Designing a minibinder for a Streptomyces helicase associated domain-containing protein

An arginine projects from a target helix, offering a charged tip for pairing and a long stem for packing, with nonpolar side chains on the strands nearby. The target is a helicase associated domain-containing protein from Streptomyces, possibly a single domain of it, and the binder is a 91-residue helical minibinder. All structures and binding effects here are predicted by computation, not measured.

Target sequence: MDAQPDRRTQDDKWMLNLTAAHRSHAGEGHLRVPRKHTELVPVCKAGRGATGVELEEGGVPAALGMWIANIRRRADKLTSQRRADLDALGMRW

Starting binder: SSLSAAEQRAVNKSLVGIATYYLAREKGKSYRKSKKDKKATKEEMKEKRRLGREYARAIKEGKSKKEVNKIFDQMYIIAYKIAMRELAAAQ

Modelled complex:
Amino acid sequence: MDAQPDRRTQDDKWMLNLTAAHRSHAGEGHLRVPRKHTELVPVCKAGRGATGVELEEGGVPAALGMWIANIRRRADKLTSQRRADLDALGMRW
Amino acid sequence: SSLSAAEQRAVNKSLVGIATYYLAREKGKSYRKSKKDKKATKEEMKEKRRLGREYARAIKEGKSKKEVNKIFDQMYIIAYKIAMRELAAAQ
């Protein structure tokens, strides 16, 4: 008995993996990663003071290679903004 | 490999958007913006651009992934600070 996915869960997955794509791109200069590639995503937290920001130690693993493959398969479902975000990273469709 | 200026701007814009999303998702956390915080935002925008140039240079010079990731993490911190101020201003 499967419930339909929550829209917030889908948006969380998009943002996690988009952050992973940015980080992988920063290290490699491209988004050509193996299907099994995972990327650690940094997590920000509030630091000291109202404007302080820190990174938490460690990160959250994202299955970036599989995510890219899925996005290619469903490219016609992307909003124009989401398509543009990936185009800026040199996404190959 | 290298990044064009347009690509650098796109990365920074995307990081601000990502940070804004995560801040909006942190239910129950309030961030109130002061006049001092607005003025510091202009300085943070300058730092964001400086880091973008360092990022592009590190990639062009073939720096290691660890070195490039250090710059990326600082770009993400600045994006998060900017998003905090803009979200507070919208309240």
């Amino acid at each position: 008995m499967d419930a339909q996915p929550d829209r917030r869960t889908q948006d969380d997955k998009w943002m996690l993996n988009l952050t992973a794509a940015h980080r992988s791109h920063a290290g490699e200069g491209h988004l050509r990663v193996p299907r099994k590639h995972t990327e650690l995503v940094p997590v920000c937290k509030a630091g000291r003071g109202a404007t302080g920001v820190e990174l938490e130690e460690g990160g959250v693993p994202a299955a970036l290679g599989m995510w890219i493959a899925n996005i290619r398969r469903r490219a016609d479902k992307l909003t124009s903004q989401r398509r543009a975000d990936l185009d800026a990273l040199g996404m190959r469709w | 490999s290298s990044l064009s200026a347009a690509e650098q701007r796109a990365v920074n814009k995307s990081l601000v958007g990502i940070a804004t999303y995560y801040l909006a998702r942190e239910k129950g956390k309030s961030y109130r913006k002061s006049k001092k915080d607005k003025k510091a935002t202009k300085e943070e925008m300058k730092e964001k651009r400086r880091l973008g140039r360092e990022y592009a240079r590190a990639i062009k010079e073939g720096k290691s992934k660890k070195e490039v990731n250090k710059i990326f993490d600082q770009m993400y911190i600045i994006a998060y600070k900017i998003a905090m101020r803009e979200l507070a201003a919208a309240q």

Each trial mutates the running best, initially the starting binder, and is compared with it.

1. For the Lys65Tyr variant, which way, if any, does predicted binding move? Downward: it deteriorates. On binder helix 4, Lys65 rests against target Gly27 and forms a salt bridge with Glu39. Tyrosine cannot supply that positive charge, a plausible cause, although the variant cannot be placed reliably on the target.

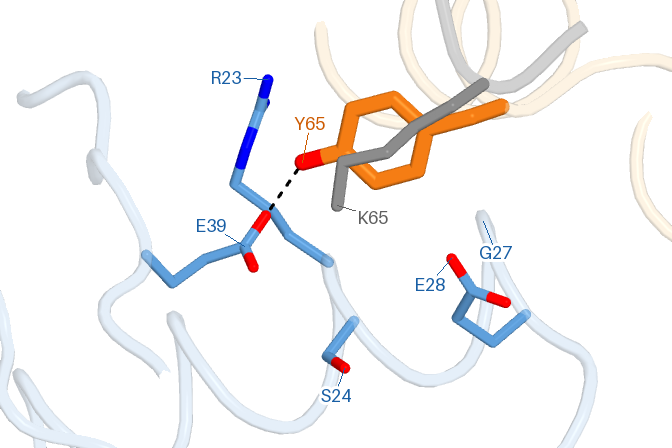
Lys65Tyr, with the old side chain gray, the new one orange, and target residues including Gly27, Glu28 and Glu39 blue. In every panel, a dashed line is a polar contact in that particular model; the description keeps to bonds found in a majority of the models.

2. Suppose Tyr80Pro were present. Would the design be expected to bind more poorly? No, about as well as before. Proline gives up the tyrosine's packing from helix 4 against target Cys44 and Val53. The binder shifts, and its Val11 and Ser14 trade target His22 for Ala88 and Asp85, perhaps compensating. The mutation is not kept.

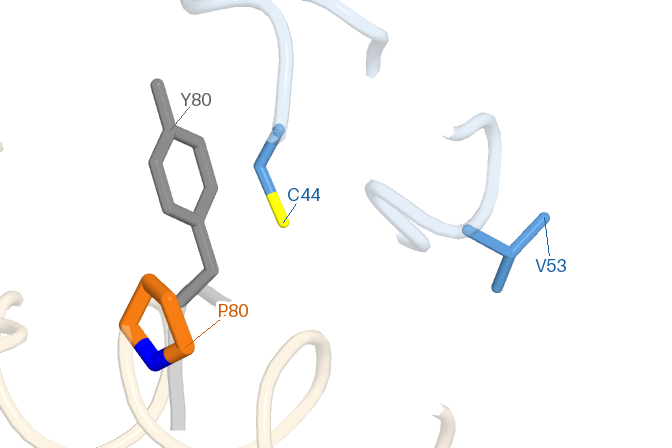
Tyr80Pro beside target Cys44 and Val53.

3. Does Ile77Ala weaken or strengthen predicted binding? It weakens it. Ile77, on helix 4, lies against target Val53 and Leu55. Alanine is probably too short to cover this nonpolar pair, though the variant's position is uncertain. Isoleucine stays.

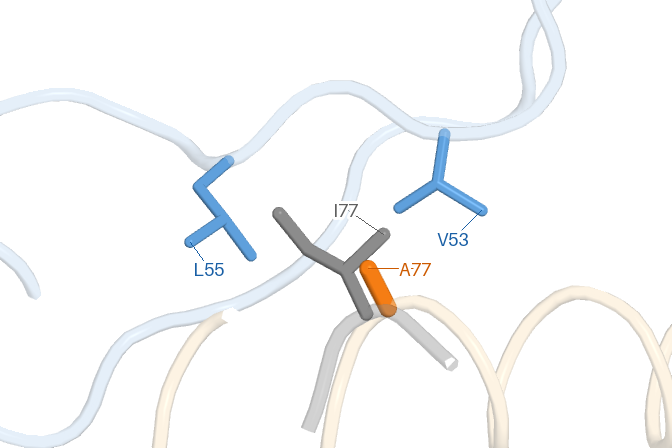
Ile77Ala with target Val53 and Leu55.

4. With Ala10Gly and Asn69Asp, what is the direction of any predicted change in binding? There is essentially none. On helix 4, Asp69 keeps the packing against target Arg23 and adds a salt bridge to it, but repulsion from nearby target Glu39 may cancel the benefit. Binder position 10, on helix 1, only grazes the target either way. Neither mutation is kept.

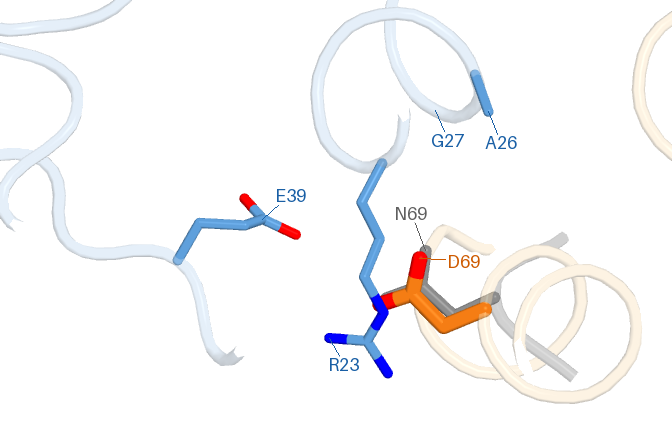
Asn69Asp near target Arg23 and Glu39.

5. If Met84Gln were present, would modelled binding be poorer? No, about the same. Met84, on helix 4, meets target loop residue Thr51, whereas glutamine just brushes Ala46, Gly52 and Val53. The methionine contact seems to contribute little, and the running best is unchanged.

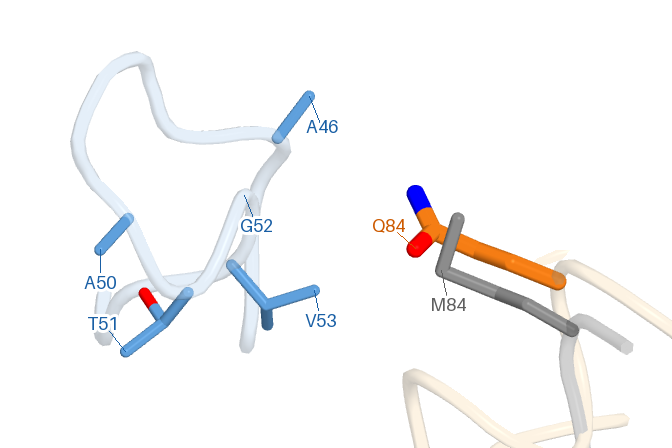
Met84Gln near target Ala46, Thr51, Gly52 and Val53.

6. Do Glu26Gln, Asn69Gln and Ile77Val together weaken or strengthen computed binding? They strengthen it, and all three enter the running best. Gln69, one carbon longer than asparagine, adds a hydrogen bond to the backbone of target Arg23. Val77 holds target Val53 but leaves Leu55 in this model, while Gln26 on helix 1, like the glutamate before it, makes no lasting contact. The hydrogen bond may help, but the binder also shifts, and no mutation is tested alone.

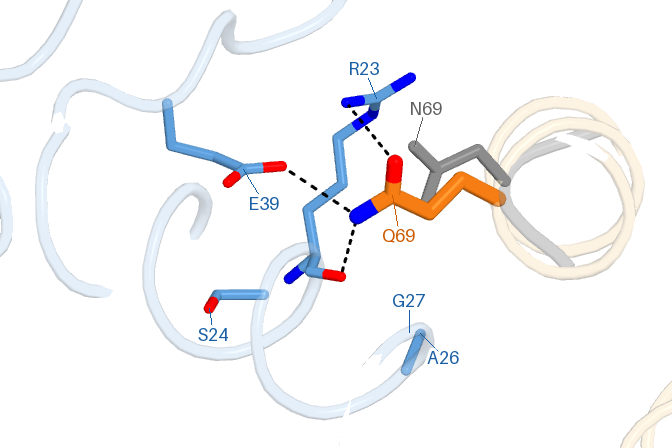
Asn69Gln with target Arg23, Gly27 and Glu39.

7. For Phe72Val with Tyr80Arg, which way does predicted binding go? Sharply downward, so both are discarded. In the running best, Phe72 on helix 4 sits against target His22 and Arg23, and Tyr80 against Cys44 and Val53. The variant loses both rings and has no dependable placement. Since position 80 tolerates proline in trial 2, suspicion falls on the loss of Phe72, although arginine's charge may also suit the nonpolar patch badly.

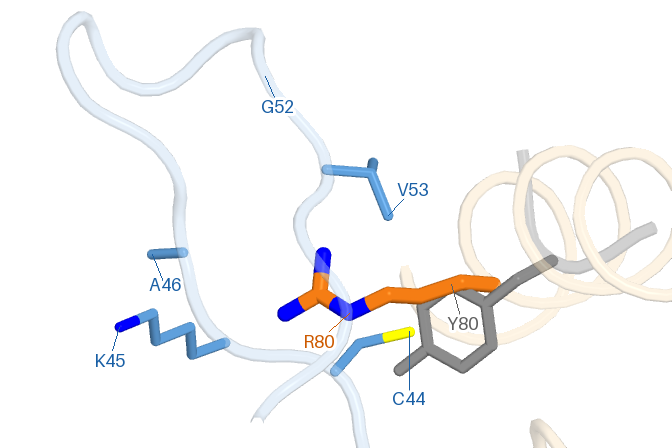
Tyr80Arg near target Cys44, Lys45 and Val53.

8. Suppose Ser14Thr and Tyr76Phe were present. Would the prediction be a poorer binder? No, a far better one, and both carry forward. On helix 4, Phe76 keeps the tyrosine's contacts with target Pro42 and Cys44 and adds Thr19 and Val41. Without a hydroxyl, the ring probably settles more easily into this largely nonpolar spot. Binder position 14, on helix 1, has no consistent contact before or after, though an indirect contribution remains possible.

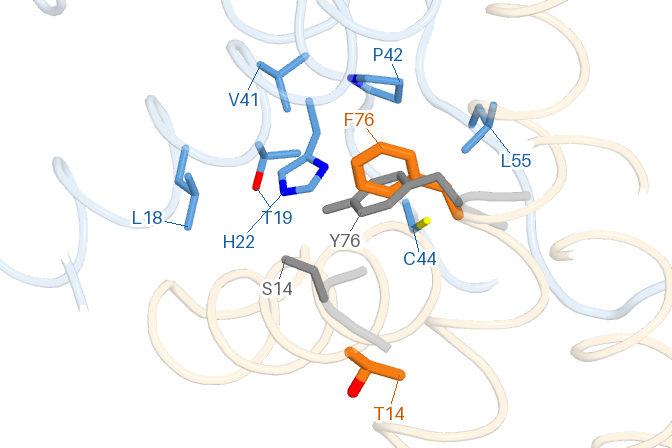
Tyr76Phe and Ser14Thr with target Thr19, His22, Val41, Pro42 and Cys44.

9. Are Leu3Val and Asp73Tyr expected to weaken or strengthen binding? To weaken it greatly, and neither is kept. Leu3, in the binder's opening loop, touches target Cys44, while Asp73 on helix 4 forms a salt bridge with target Arg23 and leans on Pro42. Replacing that acid with a bulky neutral ring is a likely cause, but the variant's arrangement is unresolved and the shorter Val3 could also matter.

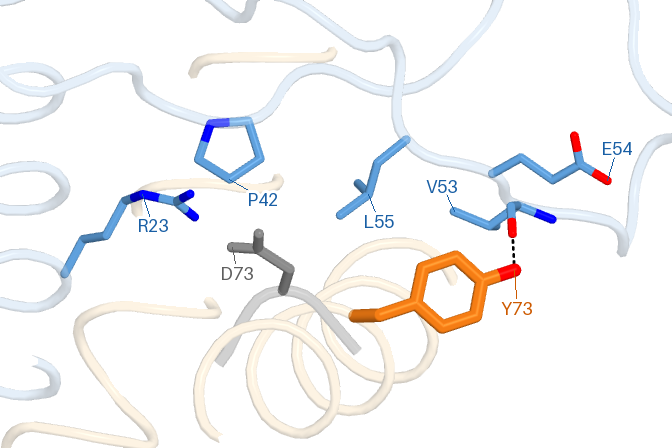
Asp73Tyr near target Arg23, Pro42 and Leu55.

10. With Gly17Asn, Ile18Phe and Tyr22Gln, in which direction does computed binding move? Steeply downward, and the set is dropped. Although binder Ile18 and Tyr22 meet the target in the starting design, none of these helix 1 positions does so consistently in the running best or the variant. The contacts do not explain the loss.

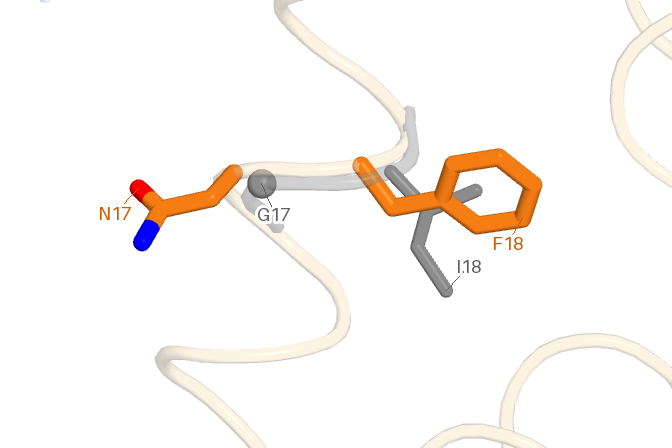
Gly17Asn and Ile18Phe, with no target residue near enough to draw.

11. If Arg9His, Gln69Arg and Phe76Tyr were present, would predicted binding be poorer? Yes, so the running best stands. On helix 1, His9 replaces a salt bridge to target Asp12 with a hydrogen bond. Arg69 pairs with target Glu39, but loses the backbone hydrogen bond to Arg23 and brings a like charge near it. Tyr76 bonds to the backbone of target Pro42 and reaches Leu55, yet leaves Thr19 and Val41. Any of these exchanges could contribute.

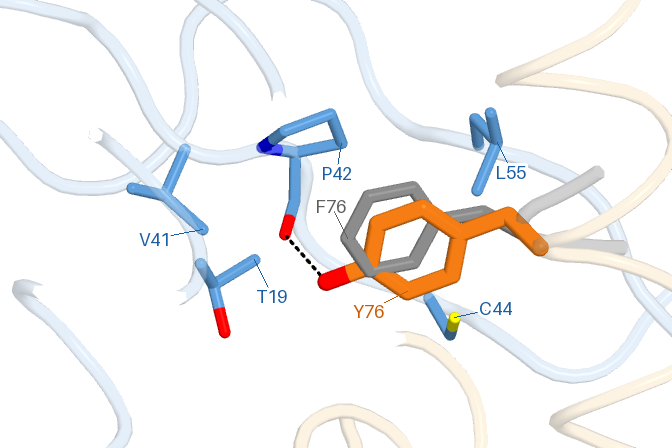
Phe76Tyr among target Thr19, Val41, Pro42, Cys44 and Leu55.

12. Do Leu23Met, Val77Met and Lys81Arg weaken or strengthen modelled binding? They weaken it and are set aside. Met77 contacts target Val53 and Leu55, as Val77 does by this stage, and Arg81 on helix 4 retains the lysine's contact with Val53. Binder Met23, on helix 1, only skims target His22, His25, Ala88 and Leu89. Such modest changes offer no clear explanation.

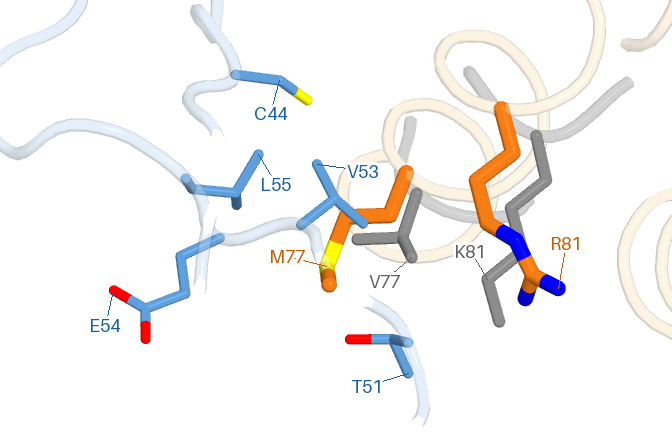
Val77Met and Lys81Arg beside target Val53 and Leu55.

13. For the Leu3Tyr variant, which way, if any, does predicted binding move? Upward: it improves, and Tyr3 joins the running best. Where leucine simply touches target Cys44, tyrosine lies against Val43 and hydrogen bonds to the Cys44 backbone. Binder Ser1 also gains a backbone hydrogen bond to target Glu56. A ring with a polar tip appears to anchor this loop better.

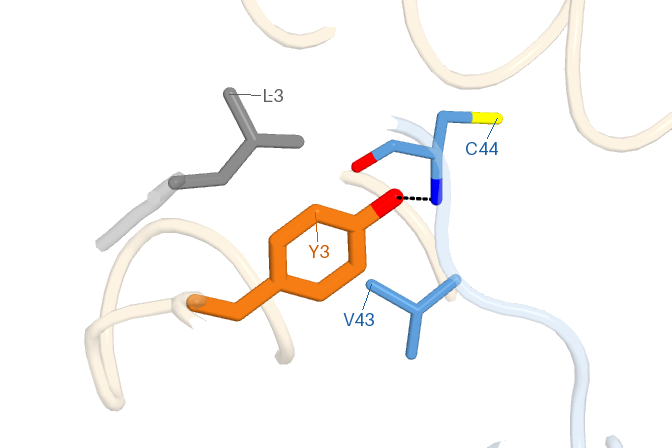
Leu3Tyr with target Val43 and Cys44.

14. Suppose Asn12Ala, Gln69Glu and Phe72Asp were present. Would poorer binding be expected? Yes, much poorer, and none is kept. In the running best, Asn12 on helix 1 meets target Met15 and Thr19, Gln69 hydrogen bonds to target Glu39 and the Arg23 backbone, and Phe72 covers target His22, Arg23 and Ala26. The variant yields no trustworthy complex, but lost packing and added negative charge near Glu39 are plausible causes.

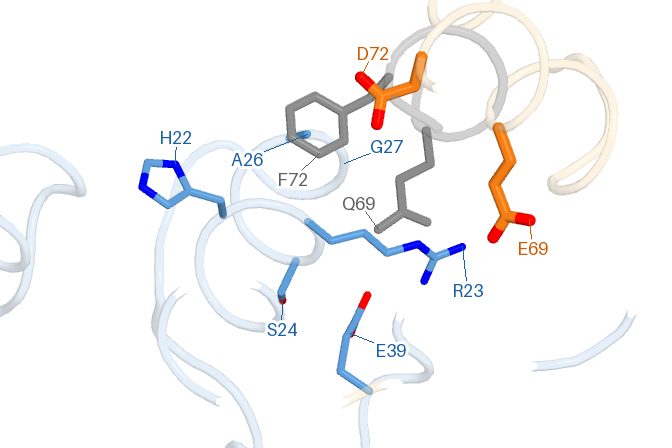
Phe72Asp and Gln69Glu, overlaid on the earlier design's pose, with target His22, Arg23, Ala26 and Glu39.

15. Do Ala19Ser and Tyr80Glu weaken or strengthen predicted binding? They weaken it substantially and are dropped. Ser19, on binder helix 1, loses the alanine's contact with target His22. Glu80 hydrogen bonds to the backbone of target Cys44 but leaves Val53, and the binder shifts. Given the earlier tolerance of Pro80, added polarity at either site is a likelier cause than the missing ring alone.

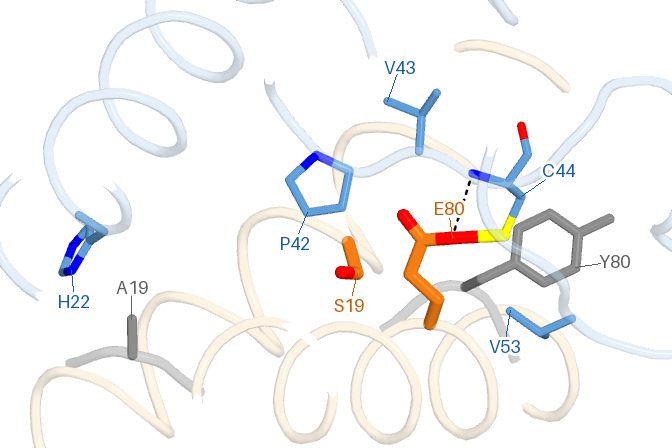
Tyr80Glu and Ala19Ser with target His22, Cys44 and Val53.

16. With Ser2Gln, Leu23Val and Phe72Ala, which way does computed binding go? Far downward, leaving the running best unchanged. Ala72 scarcely reaches target Ala26 and loses His22 and Arg23. Binder Val23 loses the leucine's packing against target Ala88 and Leu89, and Gln2 loses a faint contact with target Glu56. The binder shifts, and its Ser1 and Tyr3 lose their hydrogen bonds. The smaller nonpolar side chains probably leave gaps, though their effects cannot be separated.

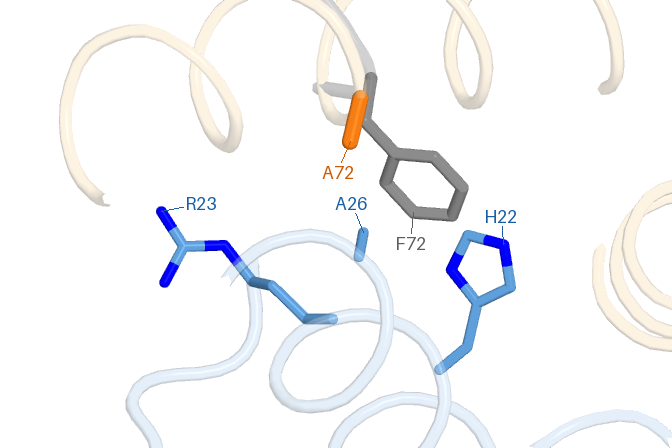
Phe72Ala beside target His22, Arg23 and Ala26.

The overall best design comes from trial 13 and is predicted to bind far better than the start, with a confidently modelled interface. It carries Leu3Tyr, Ser14Thr, Glu26Gln, Asn69Gln, Tyr76Phe and Ile77Val.

Final binder: SSYSAAEQRAVNKTLVGIATYYLARQKGKSYRKSKKDKKATKEEMKEKRRLGREYARAIKEGKSKKEVQKIFDQMFVIAYKIAMRELAAAQ

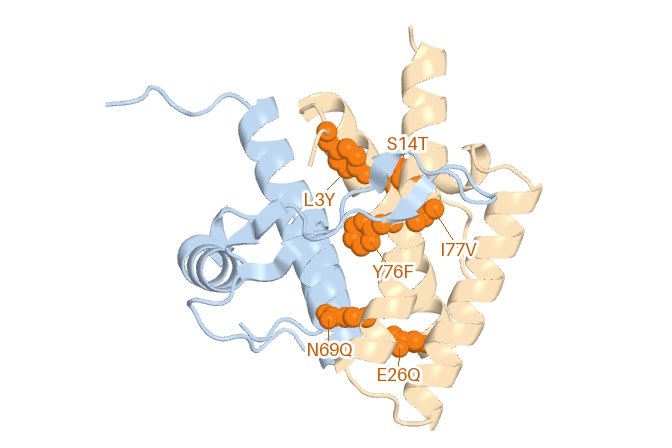
The whole final complex, with the target pale blue, the binder pale orange and side chains that differ from the start as orange spheres.

The predictions favor an interface built around binder helix 4. Its nonpolar core is phenylalanine at 72 against target His22, Arg23 and Ala26, phenylalanine at 76 against Thr19, Val41 and Pro42, and a branched side chain at 77 against Val53 and Leu55. Around these, they favor aspartate at 73 to pair with target Arg23, neutral glutamine at 69 to bridge the Arg23 backbone and Glu39, and lysine at 65 near target Glu28 or Glu39.

Beyond that helix, they favor tyrosine at binder position 3 beside target Val43 and Cys44. With less certainty, they support keeping binder Arg9 by target Asp12, Ala19 by His22, and Leu23 by Ala88 and Leu89.

The predictions disfavor tyrosine at binder position 65 and alanine at 77, each tested alone. Combined mutations also argue against removing the ring at 72 or the acid at 73, restoring the hydroxyl at 76, placing a charge at 80, or assuming that helix 1 positions without target contacts are free to change.